The starting design is an antibody Fv directed at an Amphi-Trp domain-containing protein, and it sits across a target helix and the neighbouring strands. Every structure and every effect on binding described here comes from computation, not measurement.

Target sequence: MAERRDRDVERVYSTQEFVAKLRRLADALESGDRFEIQVAGERIYVPARAEFNVEHEREGDEEELEFQLKWKNG

Starting design: VH: EVQLQESGPSLVKPSQTLSLTCSVTGDSITRGLWSWIRKFPGNKLEYMGYISSLGYTLYHPSLKSRISITRDTSKNQHYLQLSSVTTEDTATYYCANLYRGYWGEGTLVTVSA VL: DIVLTQSPATLSVTPGDSVSLSCRASQSIEFELHWYQQKSHESPRLLIKYSDKLASGIPSRFSGSGSGTDFTLSINSVETEDFGMYFCQQLFSILFTFGGGTKLEIK

The predicted pose of the binder on its target:
């Protein structure tokens, strides 16, 4: 019973904390700076080459909206 | 270079409305987050609130019933109004963009009979 | 509100000394803390961004460290121009809060 495991972690924030993250991301994007965020104790650096998308999922009576920043290392 | 300058009356009577202007040069207030902060005698800093690049505001809960932050994008200015002031509102008032580290020079406002 | 407690309240030193100033948060703020310097009659000056990043134009004798609840501003070999007030600010919550400050003064 081996599950496929990469780093797939979440951090839950209050509304005020989440808004602060979004405002900080927006400021970094406007200025062209690299964005940094801590998730589950690890400080993540989002490079300027990252691509952005919004993903909406709907299943039954549940919905999810994801703001994604994606990049390849390598 | 970006400069922020506060202006307005330095003396306000109790129960009146304190009104200040922040004039911004070198950057547009339609970008970023533009805040008001005050420093009380004794050097305590209090965050008051902001107006966003899209014109949305957020106010500190302790001030929510008395504060208004507005802007005029054609003049590149944003404004603070604080109603029903008391002597406890005596402070040096700053406008700022805290993410970019821009602060005005500050203006002392004294509330006195 | 997230409370930031700075210590010591006053730090008396001789130019050339190396010093550390403390900022402790009432809850984890991850790394989202700025350090400022404010001299008499001047605007606050951003020194350190996000715990450990030196702000533009700031001398390399200034450095920052820490995460979670405990943060440190270090000044290696204090110069006469460094005397003044130092305060921290958290950006973890959009209701930003500031520390009470540390006064760095000449002995």

Numbering runs sequentially along each chain. Binder residues carry the label VH or VL, and unlabelled residues belong to the target. On the helix, VH Tyr99 lies against Arg23, Arg24 and Asp27, VH Arg100 pairs with Asp27, and VL Glu32 forms salt bridges with Lys21 and Arg24. VL Ile94 covers Gln16, Val19, Ala20 and Arg23. On the strands, VL Phe31 rests against Glu36, Ile37, Gln38 and Arg43. This design is the first baseline.

Trial 1 combines VH L33D with VL E32N, F92R and S93Q, and is predicted to bind far worse. The variant cannot be placed reliably, so only the old contacts offer clues. VL Asn32 lacks the charge that paired with Lys21 and Arg24, while charged side chains replace those that packed against Arg23, Tyr13 and Glu17. The baseline stands.

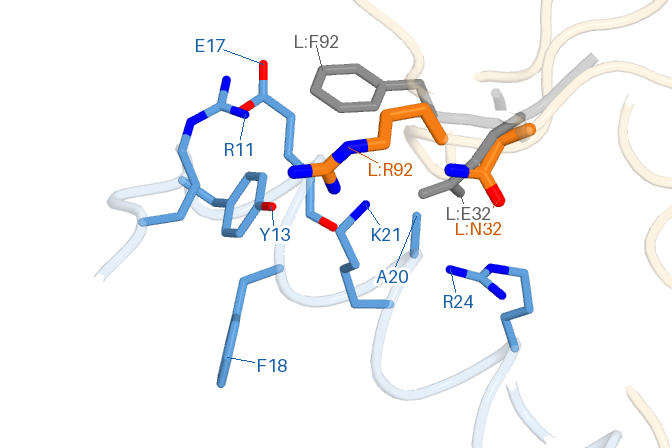
VL F92R and E32N, overlaid on the earlier pose near Tyr13, Glu17, Lys21 and Arg24, with old side chains gray, new ones orange and target residues blue. These views use one predicted model apiece and draw its polar contacts as dashes; the text follows the consensus of the predictions, so the two can differ.

Trial 2 makes VH R31K with VL E30D, F92Y and I94L, and predicted binding is improved. VL Tyr92 still lies against Glu17 and now hydrogen-bonds to it and to Arg11, suggesting that a hydroxyl suits this polar patch. VH Lys31 settles against Glu30, which the arginine only grazed, and VH Ser53 gains a hydrogen bond there. VL Asp30 keeps the Arg11 salt bridge but trades Lys21 and Tyr13 for a hydrogen bond to Gln38. VL Leu94 releases Gln16 while retaining the other helix contacts. All four substitutions enter the baseline, their contributions unseparated.

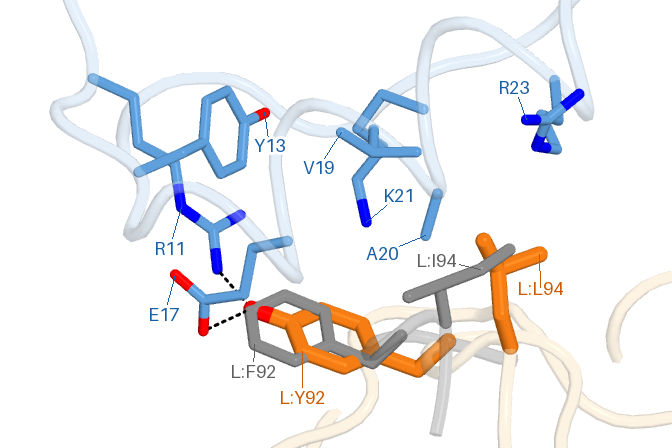
VL F92Y and I94L beside Arg11, Glu17, Val19, Ala20 and Arg23.

With VH Y99W and VL E32Y, Y50E and K53Y, trial 3 is predicted to bind worse. The tryptophan touches the same helix residues as the tyrosine did, but VL Tyr32 gives up the salt bridges to Lys21 and Arg24. VL Glu50 pairs with Arg43 at the price of approaching the like-charged Glu36, which also loses its partner VL Lys53. Poorer charge matching is a plausible cause, and nothing is kept.

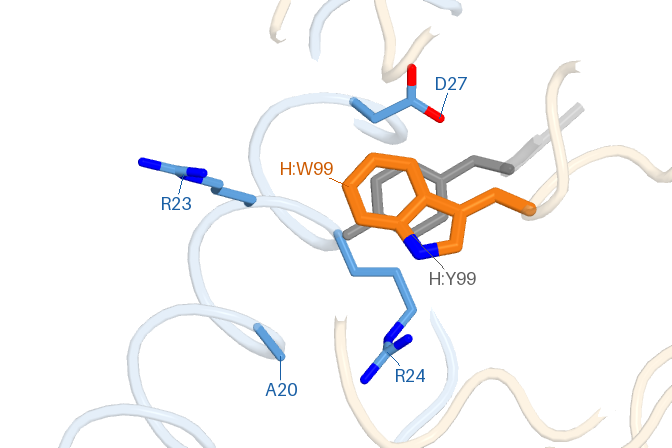
VH Y99W with Ala20, Arg23, Arg24 and Asp27.

Trial 4 introduces VH Y50L, Y99D and R100K with VL Y92T, and predicted binding is greatly reduced. No dependable pose emerges. The replaced tyrosines supplied helix packing and hydrogen bonds to Arg23, Arg11 and Glu17, and VH Asp99 would probably bring negative charge close to Asp27. The set is discarded.

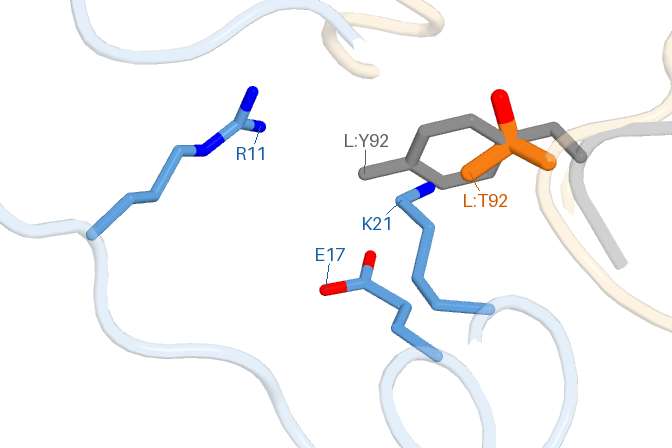
VL Y92T near Arg11, Glu17 and Lys21.

In trial 5, VL D30E, F31I, E32D and D52T give a design predicted to bind far worse. Its placement is uncertain, but VL Thr52 cannot keep the salt bridge to Arg43, VL Ile31 lacks the ring that covered the strands, and VL Asp32 has less reach toward Lys21 and Arg24. The baseline remains that of trial 2.

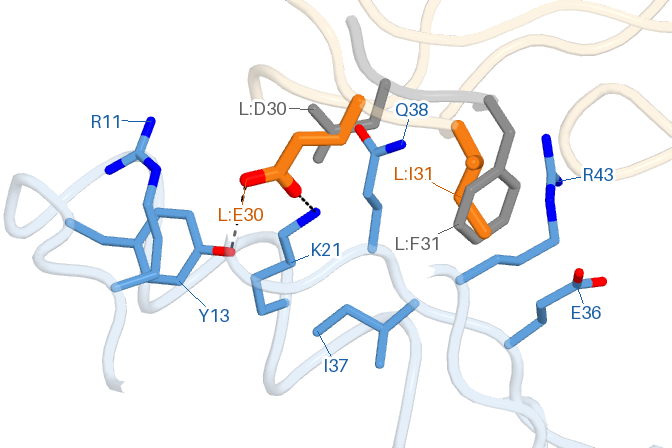
VL F31I and D30E among Arg11, Glu36, Ile37, Gln38 and Arg43.

Trial 6 pairs VH L54S with VH N97R and is predicted to bind better. Where the asparagine hardly reached Asp27, the longer, positive VH Arg97 forms a salt bridge with it and a hydrogen bond to Ser31. VH position 54 makes no lasting contact before or after, so the arginine is the likelier contributor, though it is not tested alone. Both substitutions are carried forward, despite a lost hydrogen bond between VH Ser53 and Glu30.

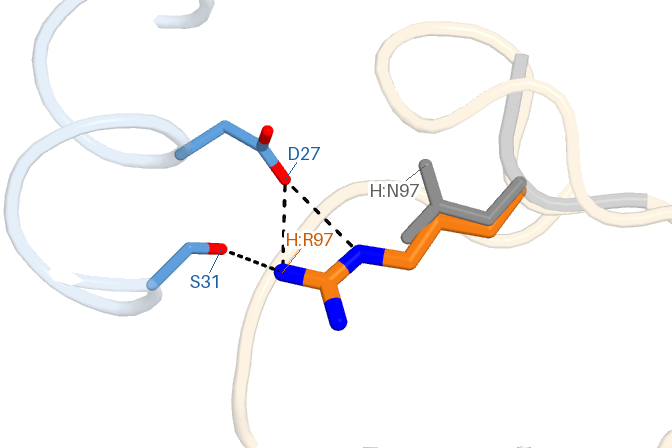
VH N97R beside Asp27 and Ser31.

Trial 7 tests VH R100N with VL K53T, and predicted binding improves. In the baseline, VH Arg100 lies against Asp27 and Ser31 and pairs with Asp33, whereas the asparagine simply hydrogen-bonds to Asp33. VL Thr53 makes no steady contact but removes a positive charge from beside Arg43. Relief of repulsion may explain the gain, with VH Arg97 already serving Asp27. This variant becomes the baseline.

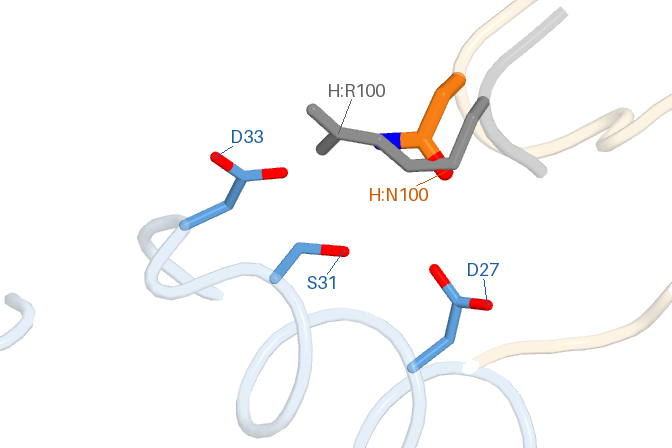
VH R100N with Asp27, Ser31 and Asp33.

VH G32R and Y99S, in trial 8, sharply reduce predicted binding. VH Arg32 forms salt bridges with Asp27 and Glu30 in place of the glycine's backbone hydrogen bond, but VH Arg97 loses its own bridge to Asp27. The small VH Ser99 also abandons the packing against Arg24 and Asp27. The new charge pairs apparently cannot repay these losses, and neither substitution is retained.

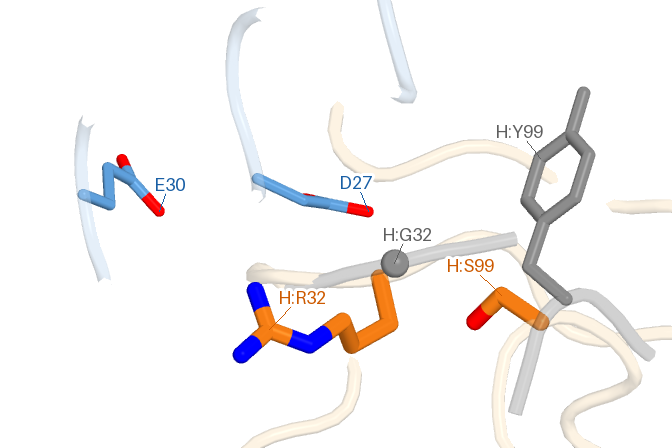
VH G32R and Y99S near Asp27 and Glu30, with the earlier binder overlaid on the new pose.

Trial 9, VH Y56W with VL F31L, is predicted to bind worse. Either ring at VH position 56 only brushes Arg23. VL Leu31 keeps Ile37, Gln38 and Arg43 but loses Glu36, which VL Tyr50 now touches, and VL Asp30 loses its hydrogen bond to Gln38. Leucine may cover the strands less well than a flat phenyl ring. The baseline is unchanged.

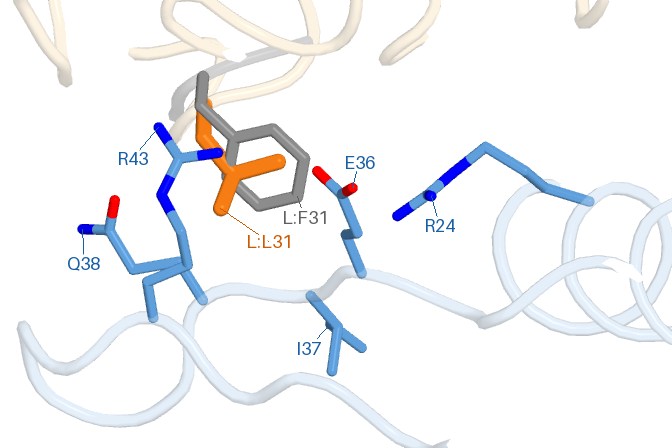
VL F31L facing Glu36, Ile37, Gln38 and Arg43.

Trial 10 brings together VH S53H and Y99K with VL F31Y and L91F, and predicted binding falls steeply. Without a trustworthy pose the cause stays open. VH Lys99 would replace a ring with positive charge beside Arg24, and VH His53 may disturb the serine's hydrogen bond to Glu30, present again in the baseline. All four are dropped.

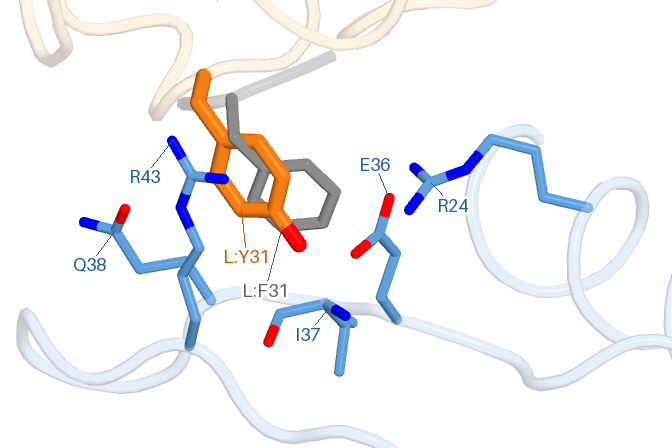
VL F31Y near Arg24, Glu36, Ile37, Gln38 and Arg43.

Carrying VL Y50R and Y92R, the trial 11 design is predicted to bind much worse. Each arginine finds an acid but also meets like charge: VL Arg50 pairs with Glu36 beside Arg43, and VL Arg92 pairs with Glu17 beside Arg11 and Lys21. VL Asp30 also loses its bridge to Arg11. Repulsion probably outweighs attraction on this largely basic surface, and the baseline holds.

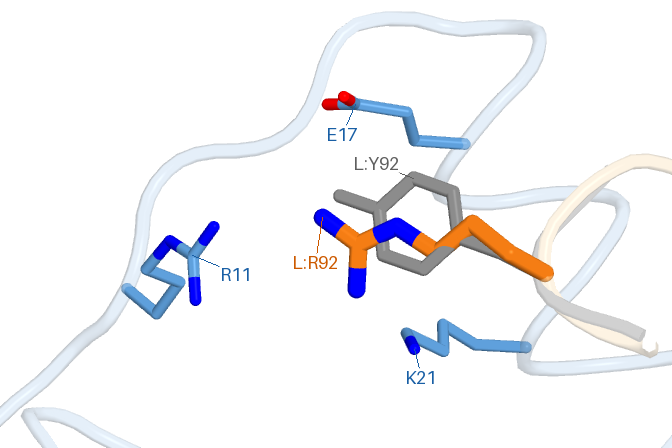
VL Y92R among Arg11, Glu17 and Lys21.

Trial 12 makes VH S53L and VL D52E, and predicted binding is reduced. VL Glu52 preserves the Arg43 salt bridge and adds a hydrogen bond to Tyr45, so its contacts show no obvious penalty. VH Leu53, however, cannot hydrogen-bond to Glu30 as the serine did, which may be the cost. Neither is adopted.

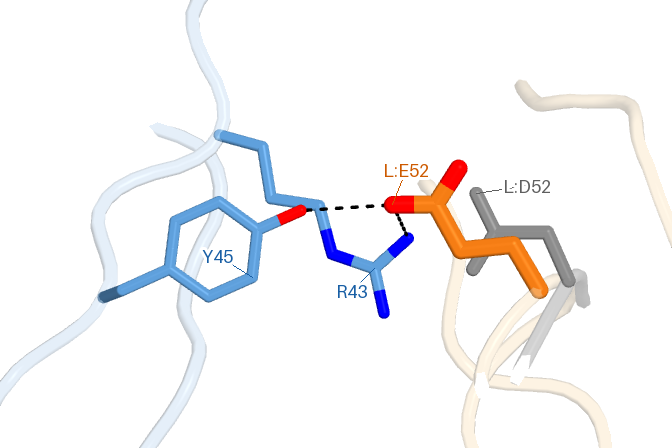
VL D52E beside Arg43 and Tyr45.

In trial 13, VH S53N and Y99F yield a variant predicted to bind worse. The asparagine still hydrogen-bonds to Glu30 and the phenylalanine still lies on the helix, so local contacts do not explain the result. Elsewhere some contacts form, while VH Lys31 leaves Glu30, VL Leu94 leaves Arg23 and VL Tyr92 loses its hydrogen bond to Glu17. The pair is set aside.

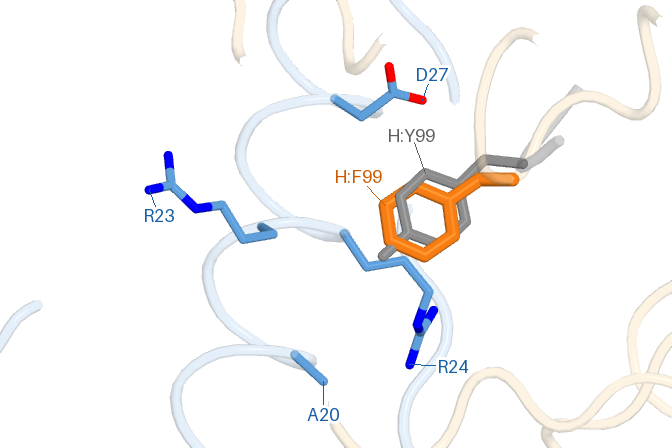
VH Y99F against Ala20, Arg23, Arg24 and Asp27.

Trial 14 combines VH K31Y and Y99G, and predicted binding is far weaker. Neither new residue holds a steady contact, so their predecessors' packing against Glu30, Arg24 and Asp27 disappears, as does the backbone hydrogen bond from VH Gly32 to Glu30. Glycine at VH position 99 may also loosen its loop. The baseline stays.

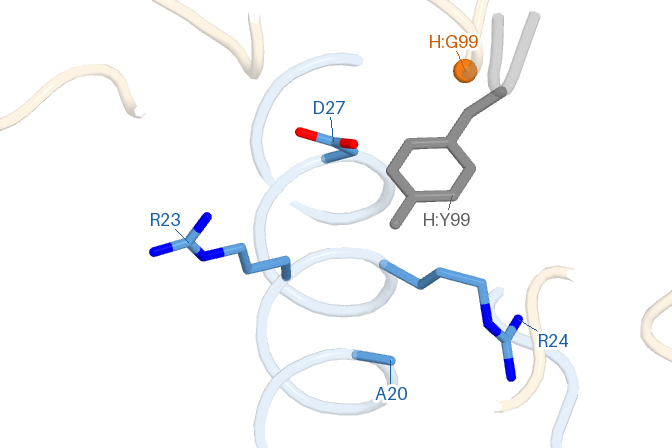
VH Y99G near Ala20, Arg23, Arg24 and Asp27.

Trial 15, VH Y99P with VL E32D, is predicted to bind far worse. No reliable pose is found, but both replaced residues contacted Arg24. Removing the aromatic ring while shortening the acid plausibly undermines that site from both chains, and neither substitution is kept.

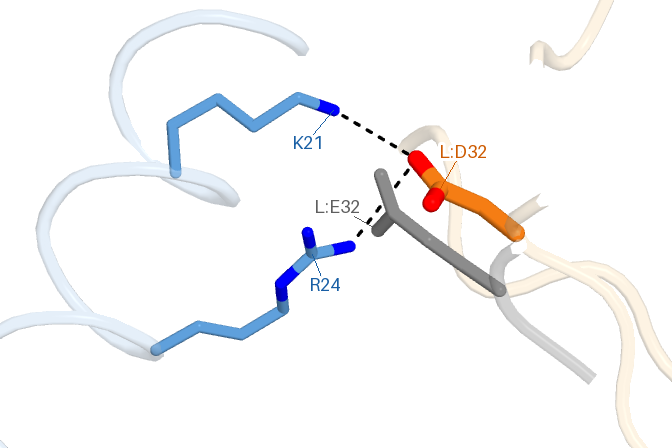
VL E32D beside Lys21 and Arg24.

The best design is therefore that of trial 7, carrying VH R31K, L54S, N97R and R100N with VL E30D, K53T, F92Y and I94L. It is predicted to bind far better than the start, with moderate confidence in the modelled interface.

Final design: VH: EVQLQESGPSLVKPSQTLSLTCSVTGDSITKGLWSWIRKFPGNKLEYMGYISSSGYTLYHPSLKSRISITRDTSKNQHYLQLSSVTTEDTATYYCARLYNGYWGEGTLVTVSA VL: DIVLTQSPATLSVTPGDSVSLSCRASQSIDFELHWYQQKSHESPRLLIKYSDTLASGIPSRFSGSGSGTDFTLSINSVETEDFGMYFCQQLYSLLFTFGGGTKLEIK

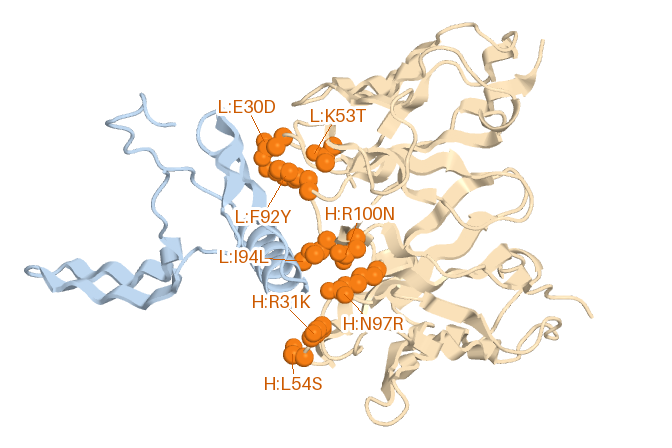
The whole final complex, with the target pale blue, the binder pale orange and side chains that differ from the start as orange spheres.

Because substitutions always come in groups, preferences at single positions are inferences. On the basic part of the helix, the predictions favor tyrosine at VH 99 against Arg24 and Asp27, glutamate at VL 32 reaching Lys21 and Arg24, and an aliphatic side chain at VL 94 over Val19 and Ala20. Toward its acidic end, they favor arginine at VH 97 for Asp27 and a small hydrogen-bonding residue at VH 53 for Glu30. Across the rest of the site they favor phenylalanine at VL 31 on the strands, aspartates at VL 30 and 52 for Arg11 and Arg43, and tyrosine at VL 92 linking Arg11 and Glu17. They disfavor removing the ring at VH 99, shortening or neutralizing VL Glu32, and placing positive charge near Arg11, Lys21 or Arg43, even where it gains a salt bridge.